# Changing a nanobody against an Emcibacter nuclear transport factor 2 family protein

Target, a nuclear transport factor 2 family protein from Emcibacter: MTIMTDKNLTETLVALEHRLLEAGATACAATFAELLHDDFVEIGKSGRRFVKSDFPEALSGPAPAVSLSDPELRPVTDTLALLLYTTTVTGRDGHIASQARRSSLWQLTDGRWQMIFHQGTPAGIT

Starting nanobody, numbered sequentially like the target: QVQLVESGGGLVQVGGSLRLSCVVSGSIISKADMGWYRQAPGKRREMVADIGGDGSATYAGSVKGRFTISRDNAKKTSYLQMNNVKPEDTGVYYCRLEFFLEYWGQGTQVTVSS

Co-folded model of the target and the binder:
């Protein structure tokens, strides 16, 4: 078993976050099924709650221009990690449409990292 | 592809009313959040109103009591009813959809004249 450094784990989880962002744009249900734990819960920026079964295969179209910045890993246990980061959505006009501080809780089960919790909070810019 | 198309903008007199509509193309979304944001020249885009899949709505303090958001899931449409408009309501109004990702319309201009 290879022990991952915090930097390597950060890069791994950030890559998984990017896969989820792209899957939402491409309606890739297989990616959601792979990367979301069955007990997954999200609290949206509106305060509303979503669960895994709420993520249908039915969003198709180009991804929004979303960037992920300032990732910070907080290991909780050998199999549970908190990832904090910022997302910035850029509108079609090239201006920032929204920004949010985000937290994701990732669990390692049978050699696979799966997201069990996600929350986004508006960051006070448009 | 998912596209959001706003309509209903234009010129309105102070104290008047307008109704904005946003139609979502594509298959979706009884559970998505839908909302309206606005941006005045030189200012940041700000939330005006938001409505969840359960019909719960929230409003910016500056529009509460004057604006009403609603949605028709069968038509994949959100509506913003703007009553008793004020000069500070002038700006570009953007439709927003959030379900894991955020989608934005191209905007519709509302101009409040005295």
């Amino acid at each position: 078993m290879t022990i991952m450094t915090d930097k390597n784990l950060t890069e791994t989880l950030v890559a998984l976050e990017h896969r989820l962002l792209e899957a939402g744009a491409t309606a890739c249900a297989a990616t959601f099924a792979e990367l979301l734990h069955d007990d997954f819960v999200e609290i949206g920026k509106s305060g509303r709650r979503f669960v895994k079964s709420d993520f249908p295969e039915a969003l198709s179209g180009p991804a929004p221009a979303v960037s992920l910045s300032d990732p910070e890993l907080r290991p909780v246990t050998d199999t549970l990690a908190l990832l904090l980061y910022t997302t910035t959505v850029t509108g079609r006009d090239g201006h920032i449409a929204s920004q949010a501080r985000r937290s994701s809780l990732w669990q390692l089960t049978d050699g696979r990292w799966q997201m069990i919790f996600h929350q986004g909070t508006p960051a006070g810019i448009t | 592809q998912v596209q959001l198309v706003e309509s209903g903008g234009g010129l309105v007199q102070v104290g008047g009313s307008l109704r904005l509509s946003c139609v979502v193309s594509g298959s979706i979304i009884s559970k998505a959040d839908m909302g309206w944001y606005r941006q005045a020249p030189g200012k940041r885009r700000e939330m005006v109103a938001d409505i969840g899949g359960d019909g719960s709505a929230t409003y910016a303090g500056s529009v509460k009591g004057r604006f009403t958001i609603s949605r028709d899931n069968a038509k994949k449409t959100s509506y913003l009813q703007m009553n008793n408009v004020k000069p500070e309501d002038t700006g570009v109004y953007y439709c927003r959809l959030e379900f894991f990702l955020e989608y934005w319309g191209q905007g519709t201009q509302v101009t409040v004249s005295s």

All structures and outcomes here are computed predictions that no measurement has verified.

## D33E

The binder's D33, in CDR1, hydrogen-bonds to target S46 and forms a salt bridge with target R48. How does predicted affinity respond to D33E?

Prediction: It holds steady. Glutamate keeps both interactions and also reaches target F50, with no apparent benefit. The starting design remains the baseline.

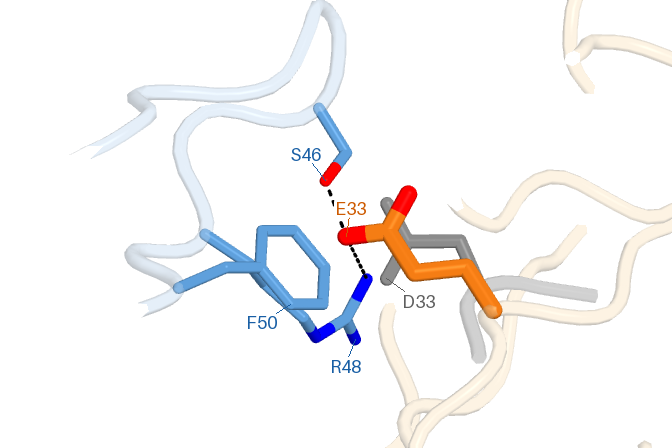
D33E beside target S46, R48 and F50, with the old side chain gray, the new one orange and target residues blue. Dashes in these pictures mark polar contacts in a single prediction; the text counts only contacts that most of the models share.

## I29V

CDR1's I29 rests against target L59. Is I29V likely to hurt the interaction?

Prediction: No, it probably stays the same, as does the baseline. The shorter valine only grazes L59, suggesting that close contact here matters little.

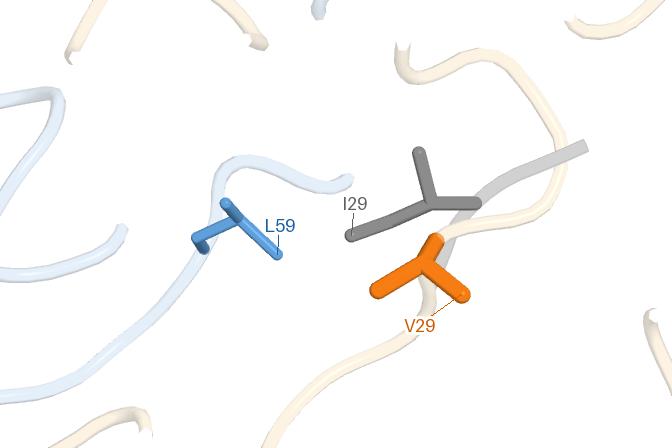
I29V beside target L59.

## S56Y

CDR2's S56 hydrogen-bonds to target R48 through both backbone and side chain. Does S56Y make a better binder?

Prediction: No, it is no different, so the baseline stands. Tyrosine retains only the backbone bond, so the serine hydroxyl seems dispensable.

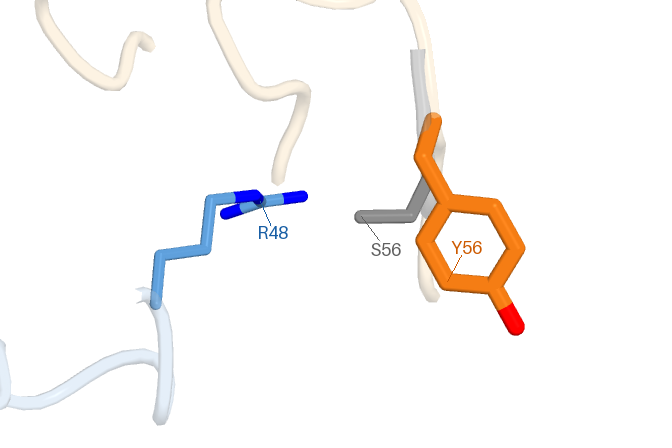
S56Y beside target R48.

## G52S/E98Y/Y103R

CDR2's G52 brushes target R48. In CDR3, E98 lies against target K45, while Y103 skims target G24, A25, L59 and P62. G52S/E98Y/Y103R: keep or toss?

Prediction: Toss; binding worsens. The new side chains add little contact, the pose shifts, and binder D50 and S56 lose their bonds to R48. That loss may explain the result, but no single change can be blamed.

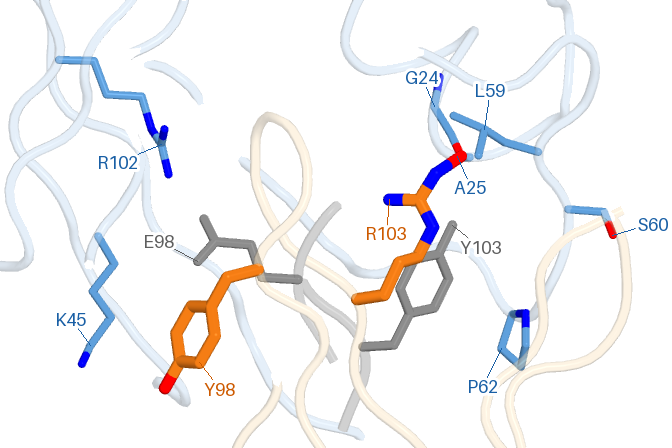
Y103R and E98Y among target G24, A25, K45, L59, S60, P62 and R102.

## A57R

CDR2's A57 has only glancing contact with target R48. Would swapping in A57R be an upgrade?

Prediction: No, more of a wash. Arginine stays just as peripheral, which probably makes its charge unimportant. The baseline stays.

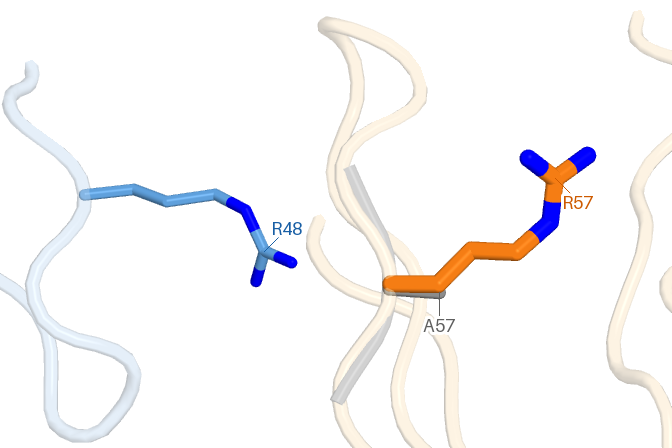
A57R beside target R48.

## S27Y

CDR1's S27 hydrogen-bonds to the backbone of target A58. In what direction, if any, would S27Y move binding?

Prediction: It stays put, and so does the baseline. Tyrosine trades the bond for nonpolar contact with target P56 and L59, apparently an even exchange.

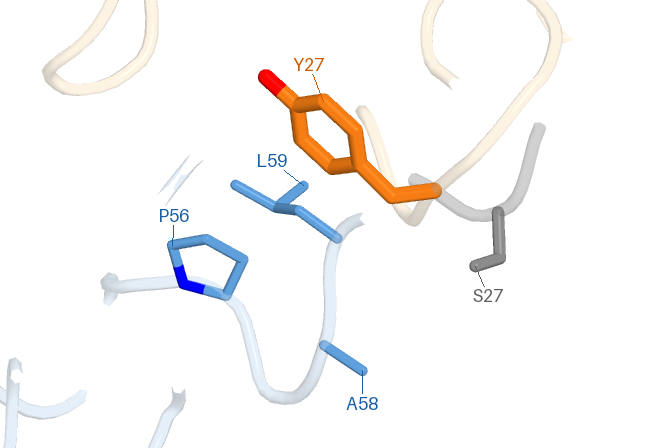
S27Y beside target P56, A58 and L59.

## K31G/F99I/F100H

CDR1's K31 forms a salt bridge with target D54. In CDR3, F99 touches target D54, F55, P56 and L59, and F100 touches target L20, F32 and F55. What happens to predicted affinity with K31G/F99I/F100H?

Prediction: It rises, and this variant becomes the baseline. Glycine gives up the salt bridge, and isoleucine keeps F55 and P56. H100 sits against target L20, F55, M115 and H118, hydrogen-bonds to target E42, and makes a backbone bond to target R102. A ring that also forms polar bonds plausibly suits this partly polar pocket, though the three changes share the credit.

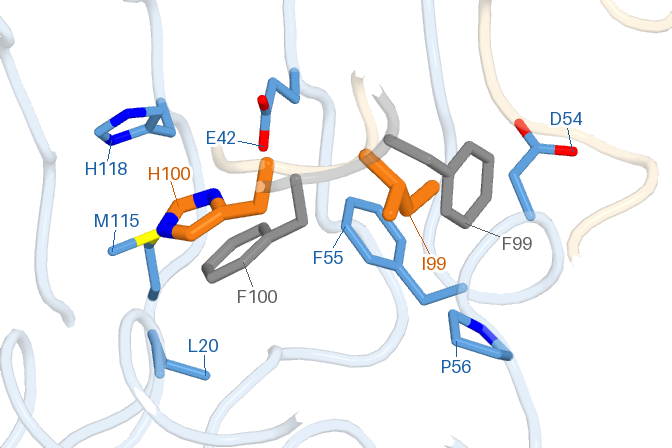
F100H and F99I among target L20, E42, D54, F55, P56, M115 and H118.

## I29D

In this baseline, the binder's I29 has no lasting target contact. Could you tell whether I29D is likely to hurt?

Prediction: Yes, badly, and it is discarded. The model cannot place the binder reliably, so contacts offer no explanation. Since valine was tolerated, CDR1 may need a nonpolar residue here to hold its shape.

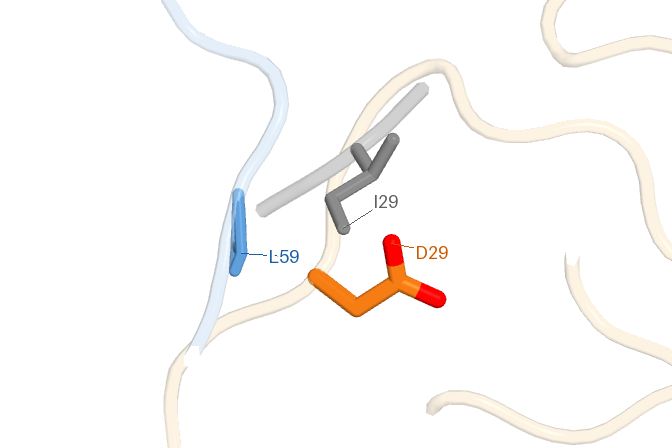
I29D with target L59.

## G31R/I99F/H100F

The binder's G31 grazes target F50 and D54, I99 meets target F55 and P56, and H100 bonds to target E42 and R102. Does G31R/I99F/H100F make a better binder?

Prediction: No, a worse one, so the baseline holds. R31 restores the D54 salt bridge and F99 spreads across D54, F55 and L59. F100 fills the pocket but loses both hydrogen bonds. This near reversal supports the earlier trio without isolating any member.

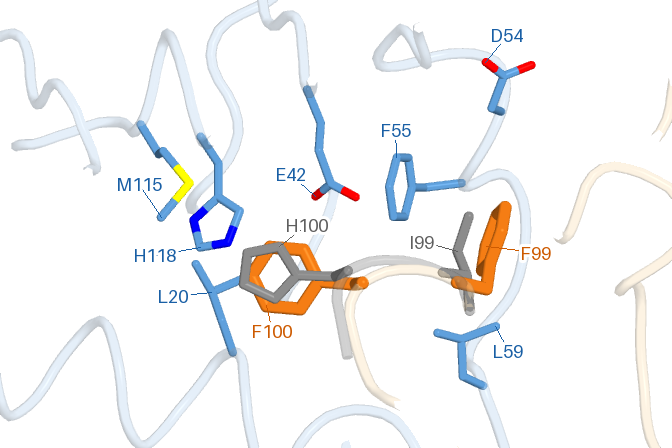
H100F and I99F among target L20, E42, D54, F55, L59, M115 and H118.

## D33S

The binder's D33 still bonds to target S46 and pairs with target R48. For binding, is D33S one to keep or toss?

Prediction: Keep; binding improves, giving a new baseline. Serine merely touches R48, but binder D50 gains a backbone bond to that arginine, and binder E98 gains one to the backbone of S46. A smaller residue may let its neighbors settle closer, outweighing the lost salt bridge.

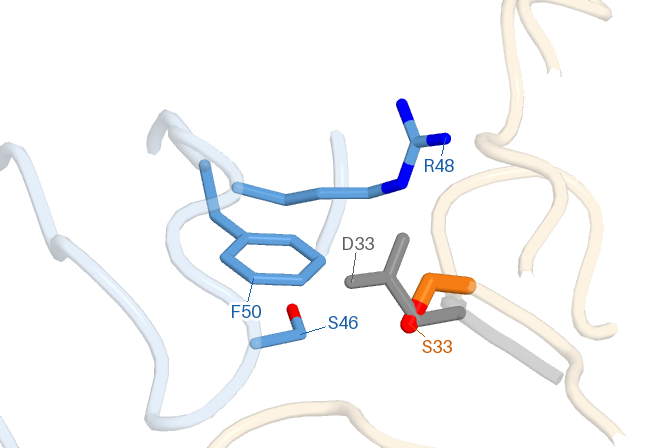
D33S beside target S46, R48 and F50.

## T58N/L101N

CDR2's T58 brushes target R48, while CDR3's L101 lies against target L21 and P64. Suppose T58N/L101N goes in: is that an upgrade?

Prediction: Yes, an upgrade, and the next baseline. N58 remains marginal, whereas N101 hydrogen-bonds to the backbone of L21 while still touching it. Binder E102 also gains a salt bridge to target R102, although H100 loses its bond there. The contacts point toward N101, but neither change is tested alone.

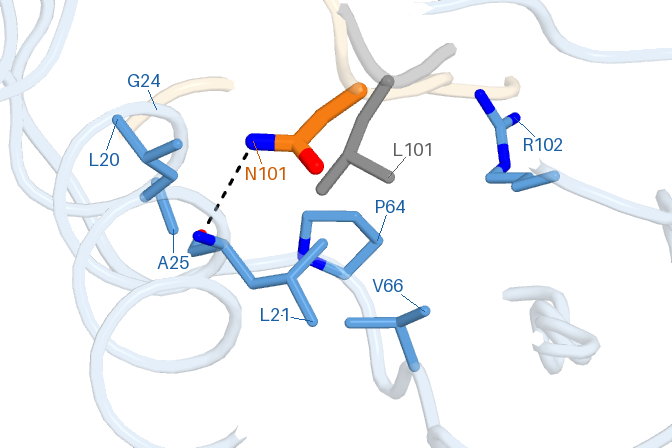
L101N among target L20, L21, G24, A25, P64, V66 and R102.

## R96Q

CDR3's R96 sits close to target K45, another positive charge. Which way, if any, would R96Q move binding?

Prediction: Upward, and the baseline adopts it. Glutamine hardly meets K45, while binder E102 now nestles against that lysine. Relief of charge repulsion is the likely reason.

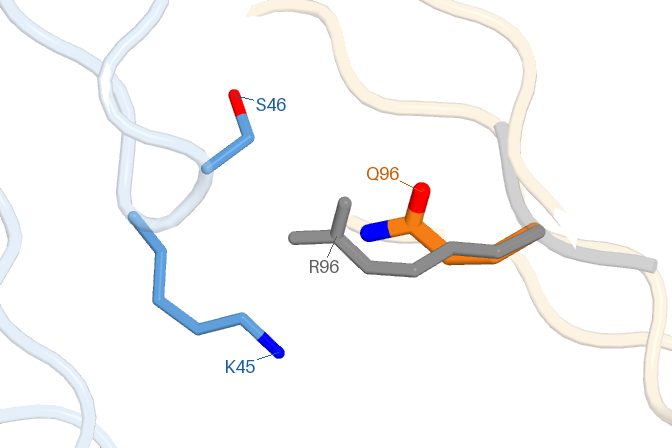
R96Q beside target K45 and S46.

## E102Q

CDR3's E102 forms salt bridges with target K45 and R102 and hydrogen-bonds to target S98. How does E102Q affect predicted affinity?

Prediction: It falls sharply, so E102 stays. Glutamine still touches K45 but loses all three polar interactions. Because the two side chains are similar in size, the negative charge is probably what counts.

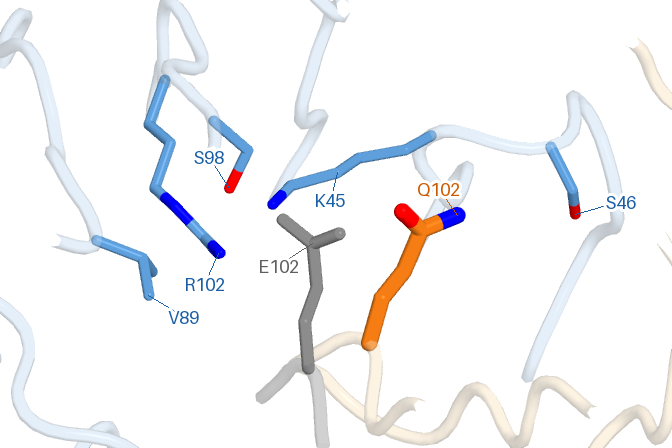
E102Q among target K45, S46, V89, S98 and R102.

## I51L/E102T

CDR2's I51 just reaches target R48, and binder E102 links target K45, S98 and R102. Is I51L/E102T likely to harm the interaction?

Prediction: Yes, severely, and both changes are dropped. No dependable pose emerges, so new contacts cannot be read. Losing the charge at binder position 102 fits the previous result, though I51L may contribute.

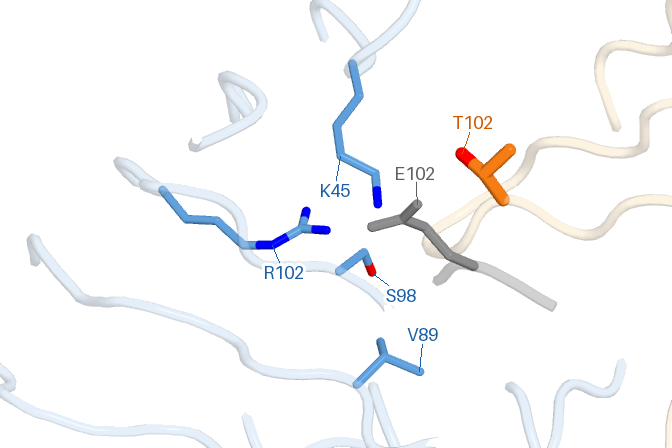
E102T with target K45, V89, S98 and R102.

## S33W

The binder's S33 now only skims target R48 and F50. Is the binder better with S33W?

Prediction: No, far worse, so serine stays. Tryptophan presses against both residues, but binder D50 and S56 lose their hydrogen bonds to R48. Its bulk probably pushes CDR2 away, consistent with serine faring best here.

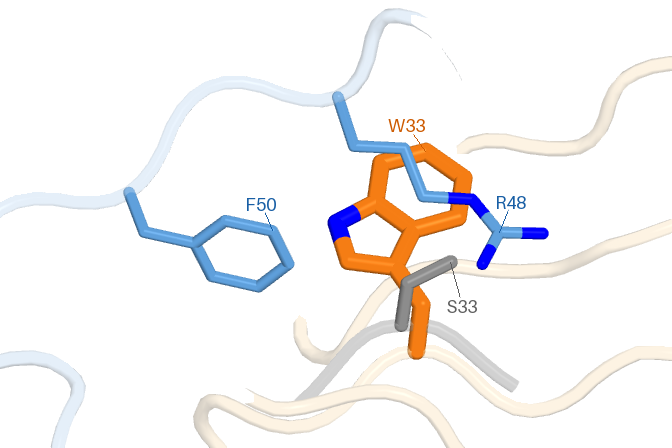
S33W beside target R48 and F50.

## A32L

CDR1's A32 lightly touches target F50. A32L: keep or toss?

Prediction: Toss; binding worsens. Leucine contacts target F50 and D54, but binder I99 loses both, and binder I29 leaves target L59. The larger side chain seems to compete with CDR3 for the same surface.

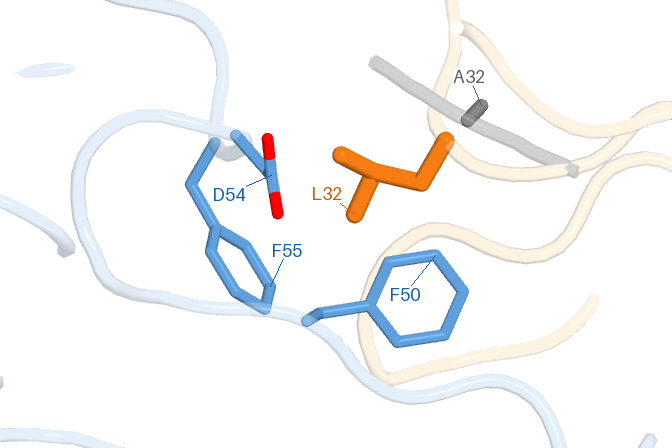
A32L beside target F50, D54 and F55.

## S56Q

The binder's S56 still makes two kinds of hydrogen bond to target R48. Would S56Q be an upgrade?

Prediction: No, another wash, leaving the baseline unchanged. Like tyrosine, glutamine keeps only the backbone bond, while the binder's own D54 gains a salt bridge to R48. Side-chain identity seems secondary here.

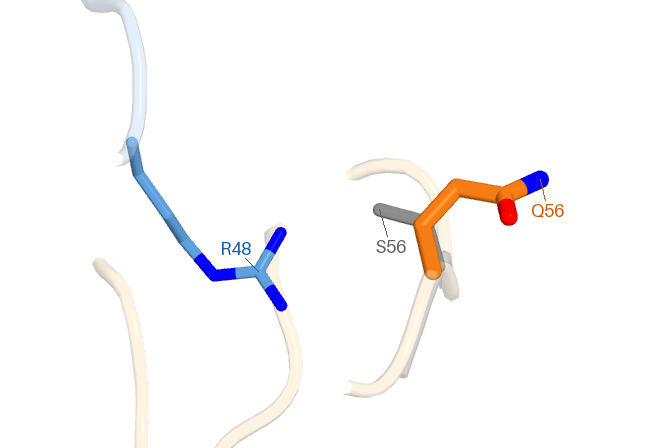
S56Q beside target R48.

## E98M

The binder's E98 lies against target G44 and hydrogen-bonds to target S46 and the K45 backbone, despite the like charge of target E42 nearby. Where would E98M move binding?

Prediction: Steeply downward, so E98 is retained. Methionine only grazes target K45, S46 and F50. The lost hydrogen bonds evidently outweigh any relief from repulsion.

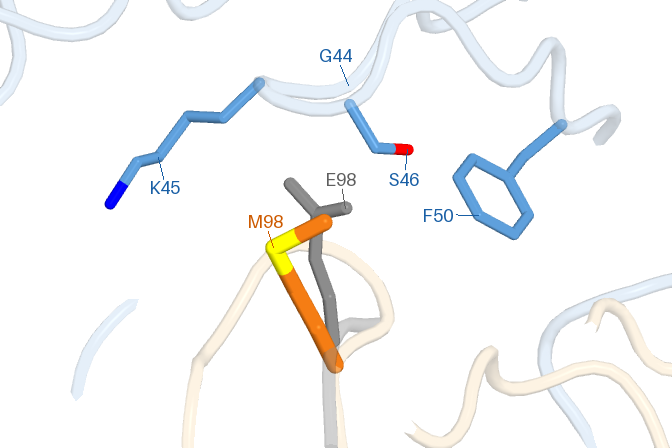
E98M among target G44, K45, S46 and F50.

## What this target wants from a binder

The best design carries K31G/D33S/T58N/R96Q/F99I/F100H/L101N. It is predicted to bind far better than the start, with a confidently modelled interface.

Final sequence: QVQLVESGGGLVQVGGSLRLSCVVSGSIISGASMGWYRQAPGKRREMVADIGGDGSANYAGSVKGRFTISRDNAKKTSYLQMNNVKPEDTGVYYCQLEIHNEYWGQGTQVTVSS

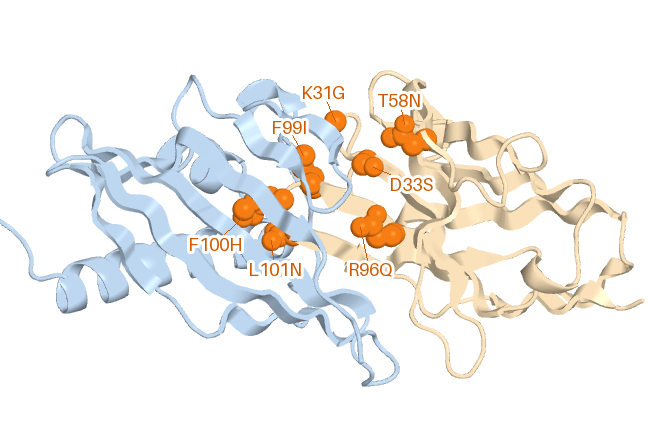
The final complex, target pale blue and binder pale orange, with side chains that differ from the start as orange spheres.

The predictions favor a CDR3 rich in polar interactions. The clearest needs are glutamate at 98, bonding to target K45 and S46, and glutamate at 102, pairing with target K45 and R102. A neutral residue at 96 is preferred to arginine. With less certainty, since they arrive in groups, the predictions favor isoleucine at 99 against target F50 and F55, histidine at 100 beside target E42, and asparagine at 101 bonding to the backbone of target L20 and L21.

Elsewhere, they favor small residues at binder positions 32 and 33 and a nonpolar one at 29, with binder D50 and the backbone at 56 holding target R48. Binder positions 27, 56 and 57 tolerate the substitutions tried. The things to avoid are positive charge near target K45, loss of either CDR3 glutamate, aspartate at 29, and bulk that gains contact by displacing its neighbors.